Target, arsenate reductase: MSVTIYHNPRCSKSRTTLELLQDKGAELTIVEYLNTPPSALELQNILGMLGMSPRELMRQKEAREAGLDDPALDDEALIAGMVANPIVIERPIVVAGGKARIGRPPEGVLDIL

Starting nanobody (VHH), numbered sequentially along the chain: EVQLVESGGGVVQPGRSLRLSCAASGFTDDDYSLHWVRQAPGKGLEWIGNIGDDGYTEYNPSLKSLVTISRDDSTNTLYLQMNSLRAEDTAIYYCARSDPDYTDIESLQYWGKGTLVTVSS

Predicted complex (target, then binder):
Amino acid sequence: MSVTIYHNPRCSKSRTTLELLQDKGAELTIVEYLNTPPSALELQNILGMLGMSPRELMRQKEAREAGLDDPALDDEALIAGMVANPIVIERPIVVAGGKARIGRPPEGVLDIL
Amino acid sequence: EVQLVESGGGVVQPGRSLRLSCAASGFTDDDYSLHWVRQAPGKGLEWIGNIGDDGYTEYNPSLKSLVTISRDDSTNTLYLQMNSLRAEDTAIYYCARSDPDYTDIESLQYWGKGTLVTVSS
């Protein structure tokens, strides 16, 4: 099964999730999303698979620092903001078989494999 | 409330070793990094290194061979082991906490009050 992880190597939850996926022998695509941000369309698809709004996917401190905590911003603006400021995106995100899960806790990603 | 309390500072002779402790309390999550930072008299802050909640360590490359950061999860205590101390290691030593993605001093959110280490004969 092909599995994608949106990975931040400085994050312990992201490192633990990657290790779990490697231990399962998954065929992994590792996206270091801080270097290669997802497109707006890619984020829309991920949000749909997660069942989450853009605000639910954002890290609160980082969103505030990027000016994305403004309640007047609509979903389109928030998604564009995540593309422009990928540090605000909660991590890791695992996508497998048309499903997505945030690895918090890391073990929860095993449910979509 | 997050609290960080350093201890173990004092006067020590050059060439000796010293271990500093940081008692951490008030943590409600397990997604963080703990850091050591120092400030020599009249100087700016110098980042020493960090340790994640998973035990992963990163160090300032210029200090990497001189220090070791560790933690004891059972007592929620952070340690800084310093060896072969020199007069230039005289500083106030702080422990601090950040989210796990950060190594820059400007991103450290919670700070202890510091403990003074004086290296002097």
């Amino acid at each position: 099964m092909s599995v994608t992880i949106y990975h931040n190597p400085r994050c312990s939850k992201s490192r633990t999730t990657l290790e779990l996926l490697q231990d399962k022998g998954a065929e992994l695509t590792i996206v270091e999303y801080l270097n290669t941000p997802p497109s707006a369309l890619e984020l829309q698809n991920i949000l749909g698979m997660l069942g989450m709004s853009p605000r639910e996917l954002m890290r609160q401190k980082e969103a505030r620092e990027a000016g994305l905590d403004d309640p007047a911003l609509d979903d389109e603006a928030l998604i564009a903001g995540m593309v422009a400021n990928p540090i605000v995106i909660e991590r890791p995100i695992v996508v497998a078989g048309g499903k997505a899960r945030i690895g918090r806790p890391p073990e929860g990603v095993l449910d979509i494999l | 409330e997050v609290q960080l309390v350093e201890s173990g500072g004092g006067v020590v002779q050059p060439g000796r070793s010293l271990r500093l402790s940081c008692a951490a309390s008030g943590f409600t999550d397990d997604d963080y990094s703990l850091h050591w930072v120092r400030q020599a008299p009249g100087k700016g802050l110098e980042w020493i290194g960090n340790i994640g909640d998973d035990g992963y360590t990163e160090y300032n490359p210029s200090l990497k061979s001189l220090v070791t950061i560790s933690r004891d999860d059972s007592t929620n205590t952070l340690y800084l082991q310093m060896n072969s101390l020199r007069a230039e290691d005289t500083a106030i030593y702080y422990c601090a906490r950040s989210d796990p993605d950060y190594t820059d001093i400007e991103s450290l959110q919670y700070w202890g009050k510091g403990t003074l280490v004086t290296v002097s004969s």

All structures and binding effects were predicted by computation, and none was measured experimentally.

## Mutant 1: G52→F

The CDR2 mutation G52→F improved predicted binding, and this mutant became the working design. The starting nanobody could not be placed reliably on the target, whereas the mutant adopted a defined pose with F52 against target R10. An aromatic ring can lie along the flat guanidinium group of arginine, so phenylalanine probably supplied an anchor that glycine could not.

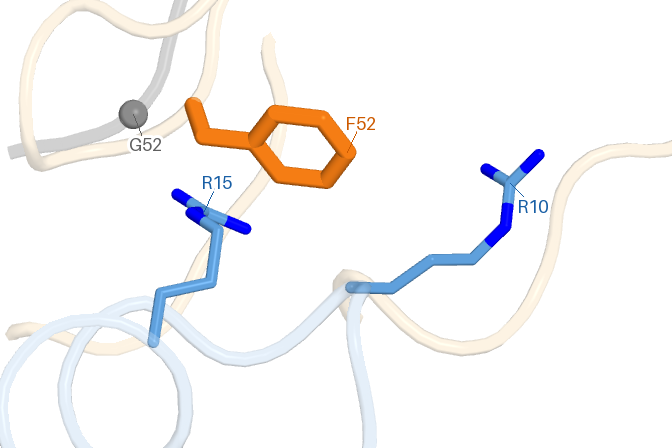
G52→F beside target R10 and R15, with the old residue in gray, the new side chain in orange and target residues in blue. The close-ups each come from a single predicted structure, whose polar contacts are dashed; the description keeps to bonds found in a majority of the models.

## Mutant 2: F52→W/D101→Q

F52→W/D101→Q greatly underperformed the working design in silico and was discarded. Before the change, F52 had contacted target R10, while D101 in CDR3 had formed salt bridges with target R59 and R91, hydrogen-bonded to N8 and rested against I87. The mutant had no reliable binding mode. Either the bulkier ring or the loss of negative charge could have been responsible.

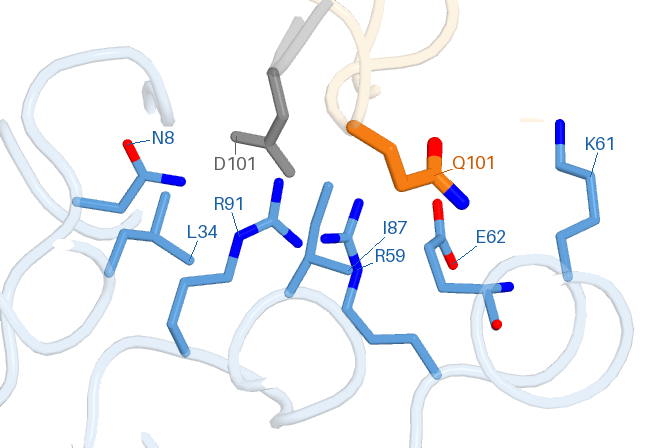
D101→Q superimposed on the earlier pose, near target N8, R59, I87 and R91.

## Mutant 3: D31→Y

With D31→Y in CDR1, the nanobody was predicted to bind far more weakly, and D31 was retained. The aspartate had paired with target R91 and R104, but the tyrosine mutant could not be positioned with confidence. A large neutral ring was apparently no substitute for a carboxylate beside these arginines.

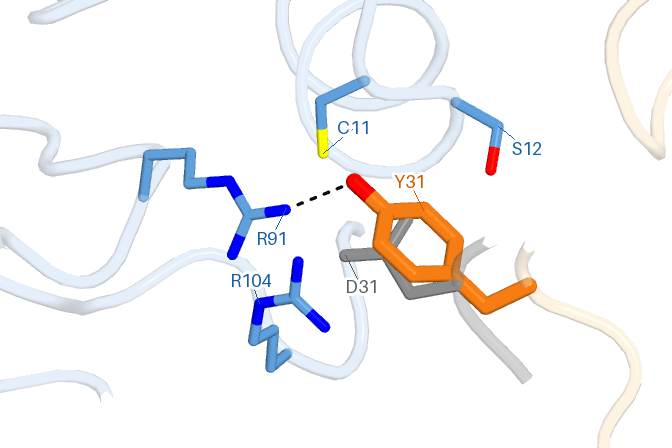
D31→Y with target C11, S12, R91 and R104.

## Mutant 4: L34→D

The binder mutation L34→D, in CDR1, outperformed the working design in silico and was carried forward with F52. Neither leucine nor aspartate made a persistent contact with the target, so direct interactions did not explain the gain. An effect on loop conformation, or extra negative charge near a basic surface, may have contributed.

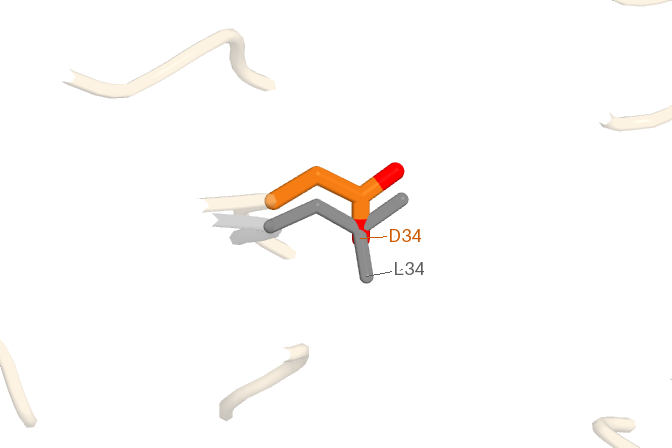
L34→D in the binder, with no target residue close enough to be drawn.

## Mutant 5: F52→D

Predicted binding was sharply reduced by F52→D, which was not kept. The ring that had lain against target R10 was removed, and no dependable pose remained. Although aspartate can pair with arginine in principle, the result suggested that this CDR2 position relied on the packing surface of phenylalanine.

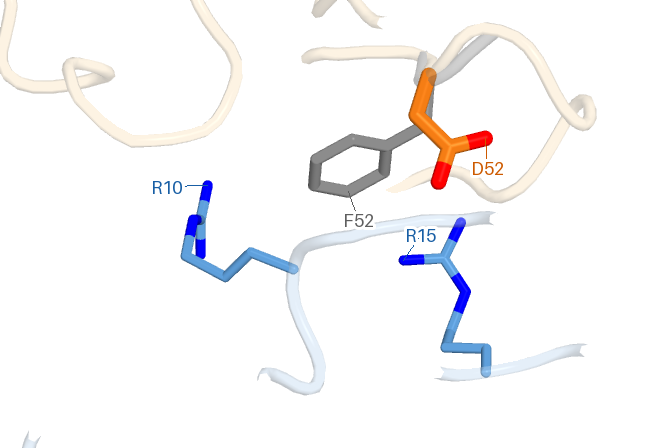
F52→D overlaid on the earlier pose, with target R10 and R15.

## Mutant 6: D30→R

D30→R in CDR1 left predicted binding essentially unchanged, and the working design kept D30. The aspartate had formed a salt bridge with target K13, which the arginine only grazed. Binder D53 took up a salt bridge with K13, while binder D31 lost its bridge to target R91. Compensation by D53 may explain why a charge reversal was tolerated here.

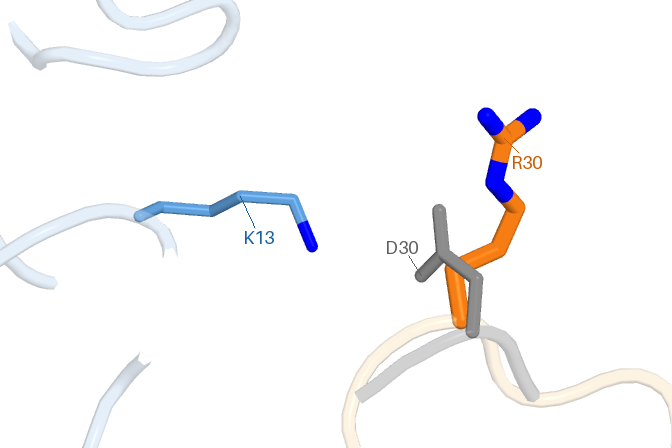
D30→R next to target K13.

## Mutant 7: D31→E

The D31→E mutant performed about as well as the working design in silico and was not adopted. The longer acid kept the salt bridge to target R104 but exchanged R91 for K13, and binder T103 gained a hydrogen bond to target R10. With several basic partners within reach, negative charge seemed to matter more here than side-chain length.

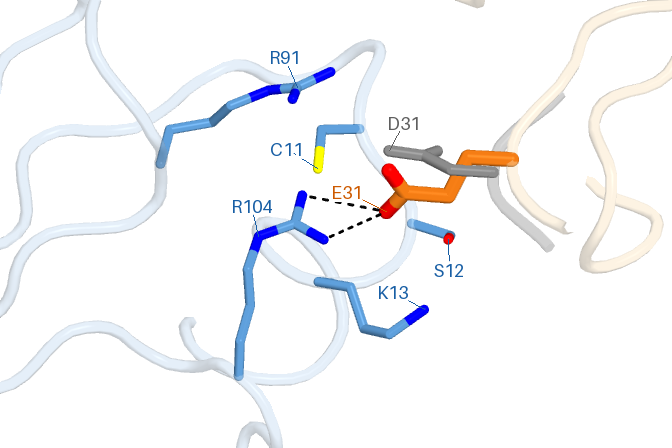
D31→E among target K13, R91 and R104.

## Mutant 8: P100→T/T103→S

The CDR3 double mutant P100→T/T103→S was predicted to bind more tightly and became the working design. P100 had made a backbone hydrogen bond to target R10, whereas T100 lay against target K61 and E62. T103 had packed against target R10, which the smaller S103 scarcely reached, and binder E58 now contacted that arginine.

Binder D99 also moved its salt bridge from target R59 to K61 and no longer sat close to the like-charged target E62, although binder Y102 lost a hydrogen bond to target E65. A reseated loop with less charge repulsion could account for the gain, but neither mutation was tested alone.

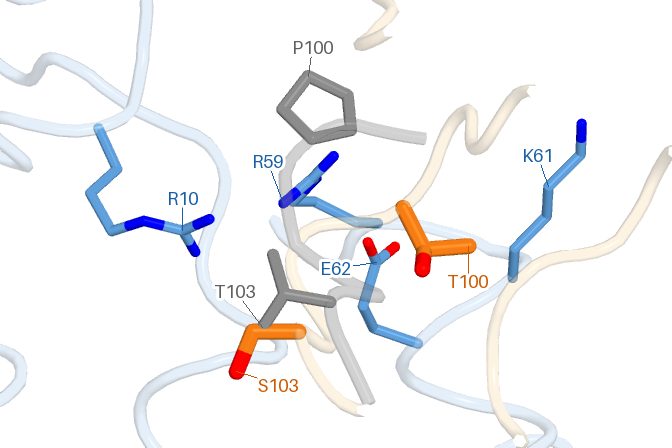
P100→T/T103→S with target R10, R59, K61 and E62, the previous binder superimposed on the new pose.

## Mutant 9: D31→E/F52→W

Combining D31→E/F52→W greatly reduced predicted binding, and neither mutation was retained. E31 preserved the salt bridges to target R91 and R104 and added K13, while W52 kept contact with target R10 and reached R15. Elsewhere, binder E58 lost its packing against target R10, and binder T100 separated from target K61 and E62. Because D31→E alone had been neutral, albeit in an earlier background, the bulk of tryptophan was the likelier cause.

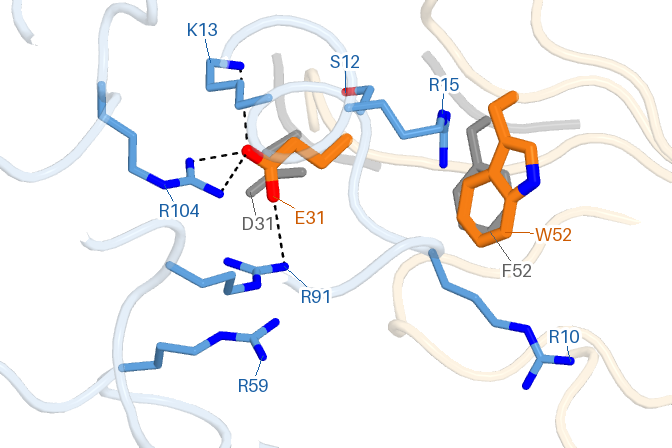
D31→E/F52→W with target R10, K13, R15, R91 and R104.

## Mutant 10: D54→L

D54→L in CDR2 underperformed by a wide margin in silico and was set aside. D54 had rested against target S12 and formed a salt bridge with R15, both in a helix. With leucine, no convincing pose was found. The two side chains are similarly branched, which pointed to the loss of the charged group as the probable cause.

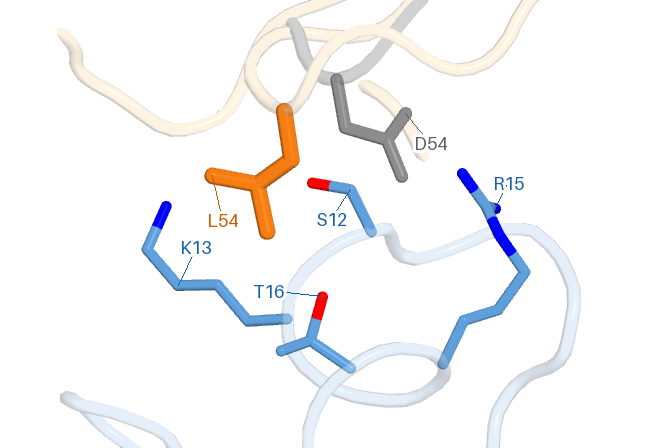
D54→L alongside target S12, K13, R15 and T16.

## Mutant 11: S107→H

Predicted binding improved with S107→H in CDR3, and the mutation joined the working design. Serine had made no lasting target contact, whereas histidine both hydrogen-bonded to and packed against the helical target residue E65. The larger polar side chain probably spanned a gap that serine could not.

Around target R59, binder D31 gained a salt bridge and D99 a backbone hydrogen bond, while D101 lost its packing. Binder Y102 also lost a hydrogen bond to the backbone of target E62.

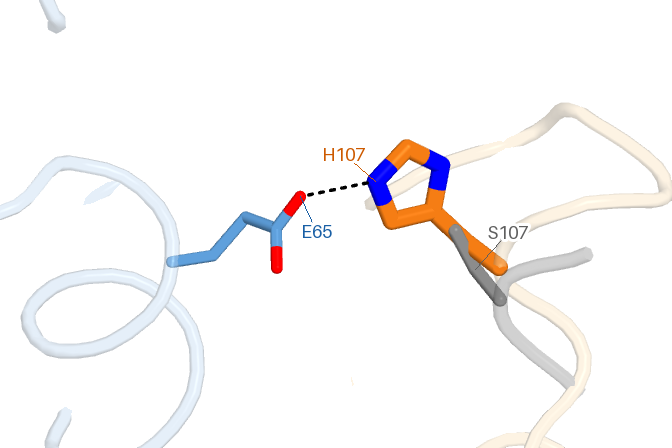
S107→H beside target E65.

## Mutant 12: D31→K

The charge reversal D31→K was predicted to weaken binding severely and was rejected. In the working design, D31 formed salt bridges with target R59, R91 and R104; the lysine mutant had no well-defined placement. Repulsion from this arginine cluster was a likely explanation, consistent with the tolerance of glutamate and the poor result with tyrosine.

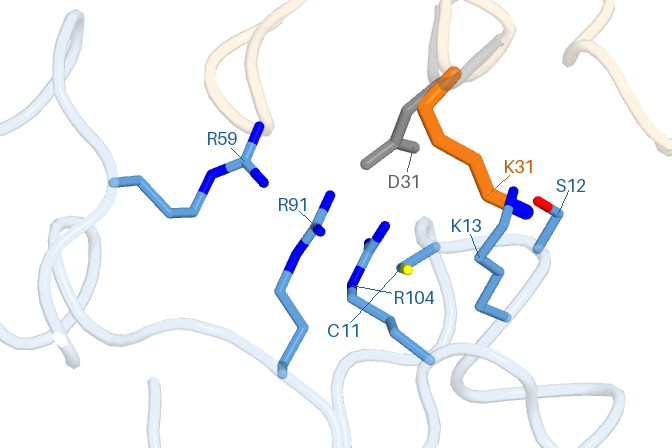
D31→K mapped onto the earlier pose, near target K13, R59, R91 and R104.

## Mutant 13: D54→L

Introduced into the working design that now carried H107, D54→L reduced predicted binding and was again dropped. The penalty was smaller than before, and a pose was obtained. Leucine contacted target S12 and K13 but could not replace the salt bridge to R15.

Binder D30 gained a backbone hydrogen bond to target K13, and binder D31 switched from target R59 to K13 while approaching the like-charged E90. In CDR3, D99 lost its backbone hydrogen bond to target R59, and T100 its contact with target K61. The new contacts apparently did not offset these costs.

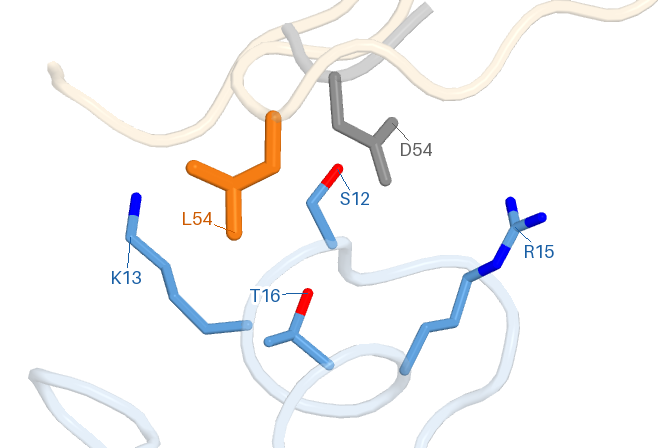
D54→L in the H107 background, with target S12, K13, R15 and T16.

## Mutant 14: D101→Y

The CDR3 mutant D101→Y was predicted to bind much more weakly, so the aspartate stayed. Tyrosine spread across target N8, R10, L34, R59, I87 and R91 and made a backbone hydrogen bond to R10. It gave up the salt bridges to target R59 and R91 and the hydrogen bonds to N8 and E62, and neighboring binder T100 lost its packing. Charge pairing thus appeared more valuable here than broad contact, even though D101 lay near the acidic target E62.

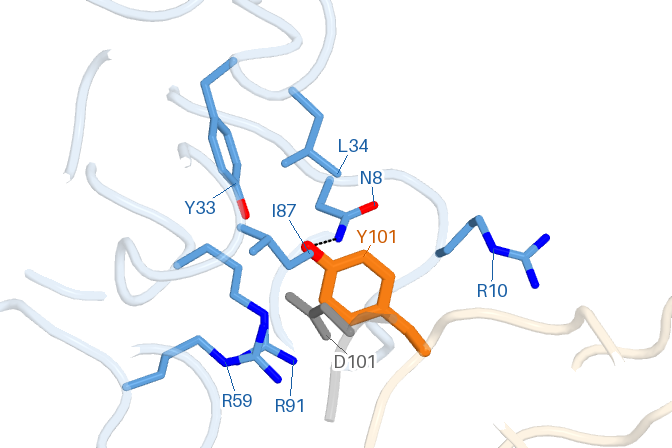
D101→Y surrounded by target N8, R10, L34, R59, I87 and R91.

## Mutant 15: T100→E/Q109→I

A large reduction in predicted binding followed T100→E/Q109→I, both in CDR3, and the pair was not kept. Binder residue 109 only brushed target K61 in either form. Residue 100 left target K61 and E62 to contact R10, C11 and S12 and form a salt bridge with R91. Binder D99 gained a salt bridge to target R59, but lost its packing against K61 and again approached the like-charged E62. The loop may have shifted into a less favorable arrangement, although the two mutations were not separated.

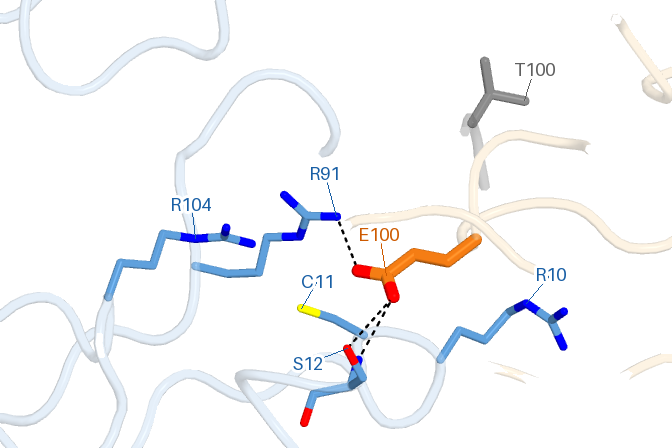
T100→E with target R10, C11, S12, R91 and R104, the previous binder overlaid on the new pose.

## Mutant 16: Y56→Q/T100→Y

Y56→Q/T100→Y strongly underperformed in silico, leaving the working design as it was. In CDR2, Q56 still contacted target R15, though without an aromatic face to offer it. In CDR3, Y100 kept target K61 but lost E62. Binder D31 and D99 lost their bonds to target R59, and binder D101 its backbone hydrogen bond to target E62. Crowding at position 100, poorer packing at position 56 or both could have contributed.

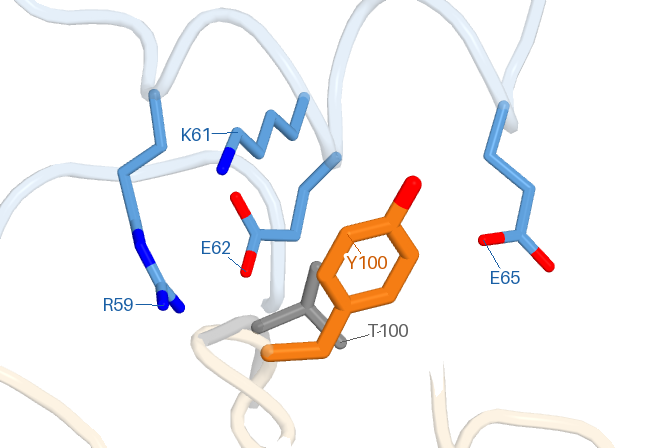
T100→Y near target R59, K61, E62 and E65.

## Final design and target preferences

The best design was mutant 11, carrying L34→D/G52→F/P100→T/T103→S/S107→H. It was predicted to bind far more tightly than the starting nanobody, and its interface was modelled with confidence.

Final sequence: EVQLVESGGGVVQPGRSLRLSCAASGFTDDDYSDHWVRQAPGKGLEWIGNIFDDGYTEYNPSLKSLVTISRDDSTNTLYLQMNSLRAEDTAIYYCARSDTDYSDIEHLQYWGKGTLVTVSS

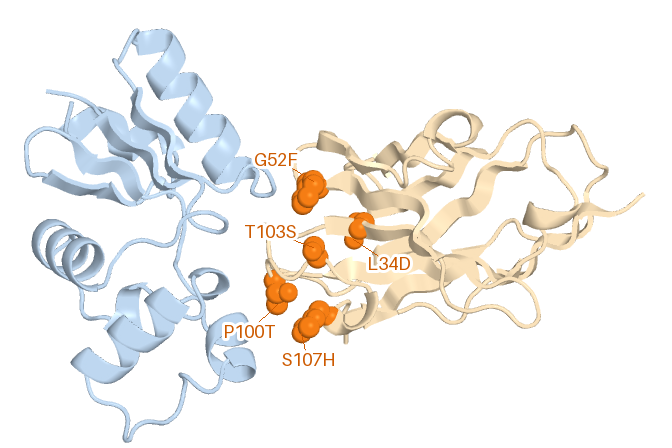
The final complex, with the target in pale blue, the binder in pale orange and side chains that differ from the start as orange spheres.

The predictions favored an acidic binder facing a site rich in arginine and lysine. The best-supported acids were D31 (paired with target R59, R91 and R104), D54 (with target R15) and D101 (with target R59 and R91), and glutamate alone was tolerated at position 31. Binder D30, E58 and D99 added salt bridges to target K13, R10 and K61, respectively, although D30 was replaceable. Aspartate at binder position 34 helped without a steady contact.

Beyond charge, the predictions favored phenylalanine at position 52 against target R10, histidine at 107 against target E65, and the small polar pair T100 and S103 in CDR3. Binder Y56, Y102 and Y110 contacted target R15, the E62, E65 and I87 patch, and K61, respectively, but none was tested alone. The changes to avoid were tyrosine or lysine at 31, leucine at 54, tyrosine at 101 and aspartate at 52. Tryptophan at 52 and larger residues at 100 were also disfavored, though only double mutants tested them. New contacts generally did not improve predicted binding when they cost the charge of a key acid.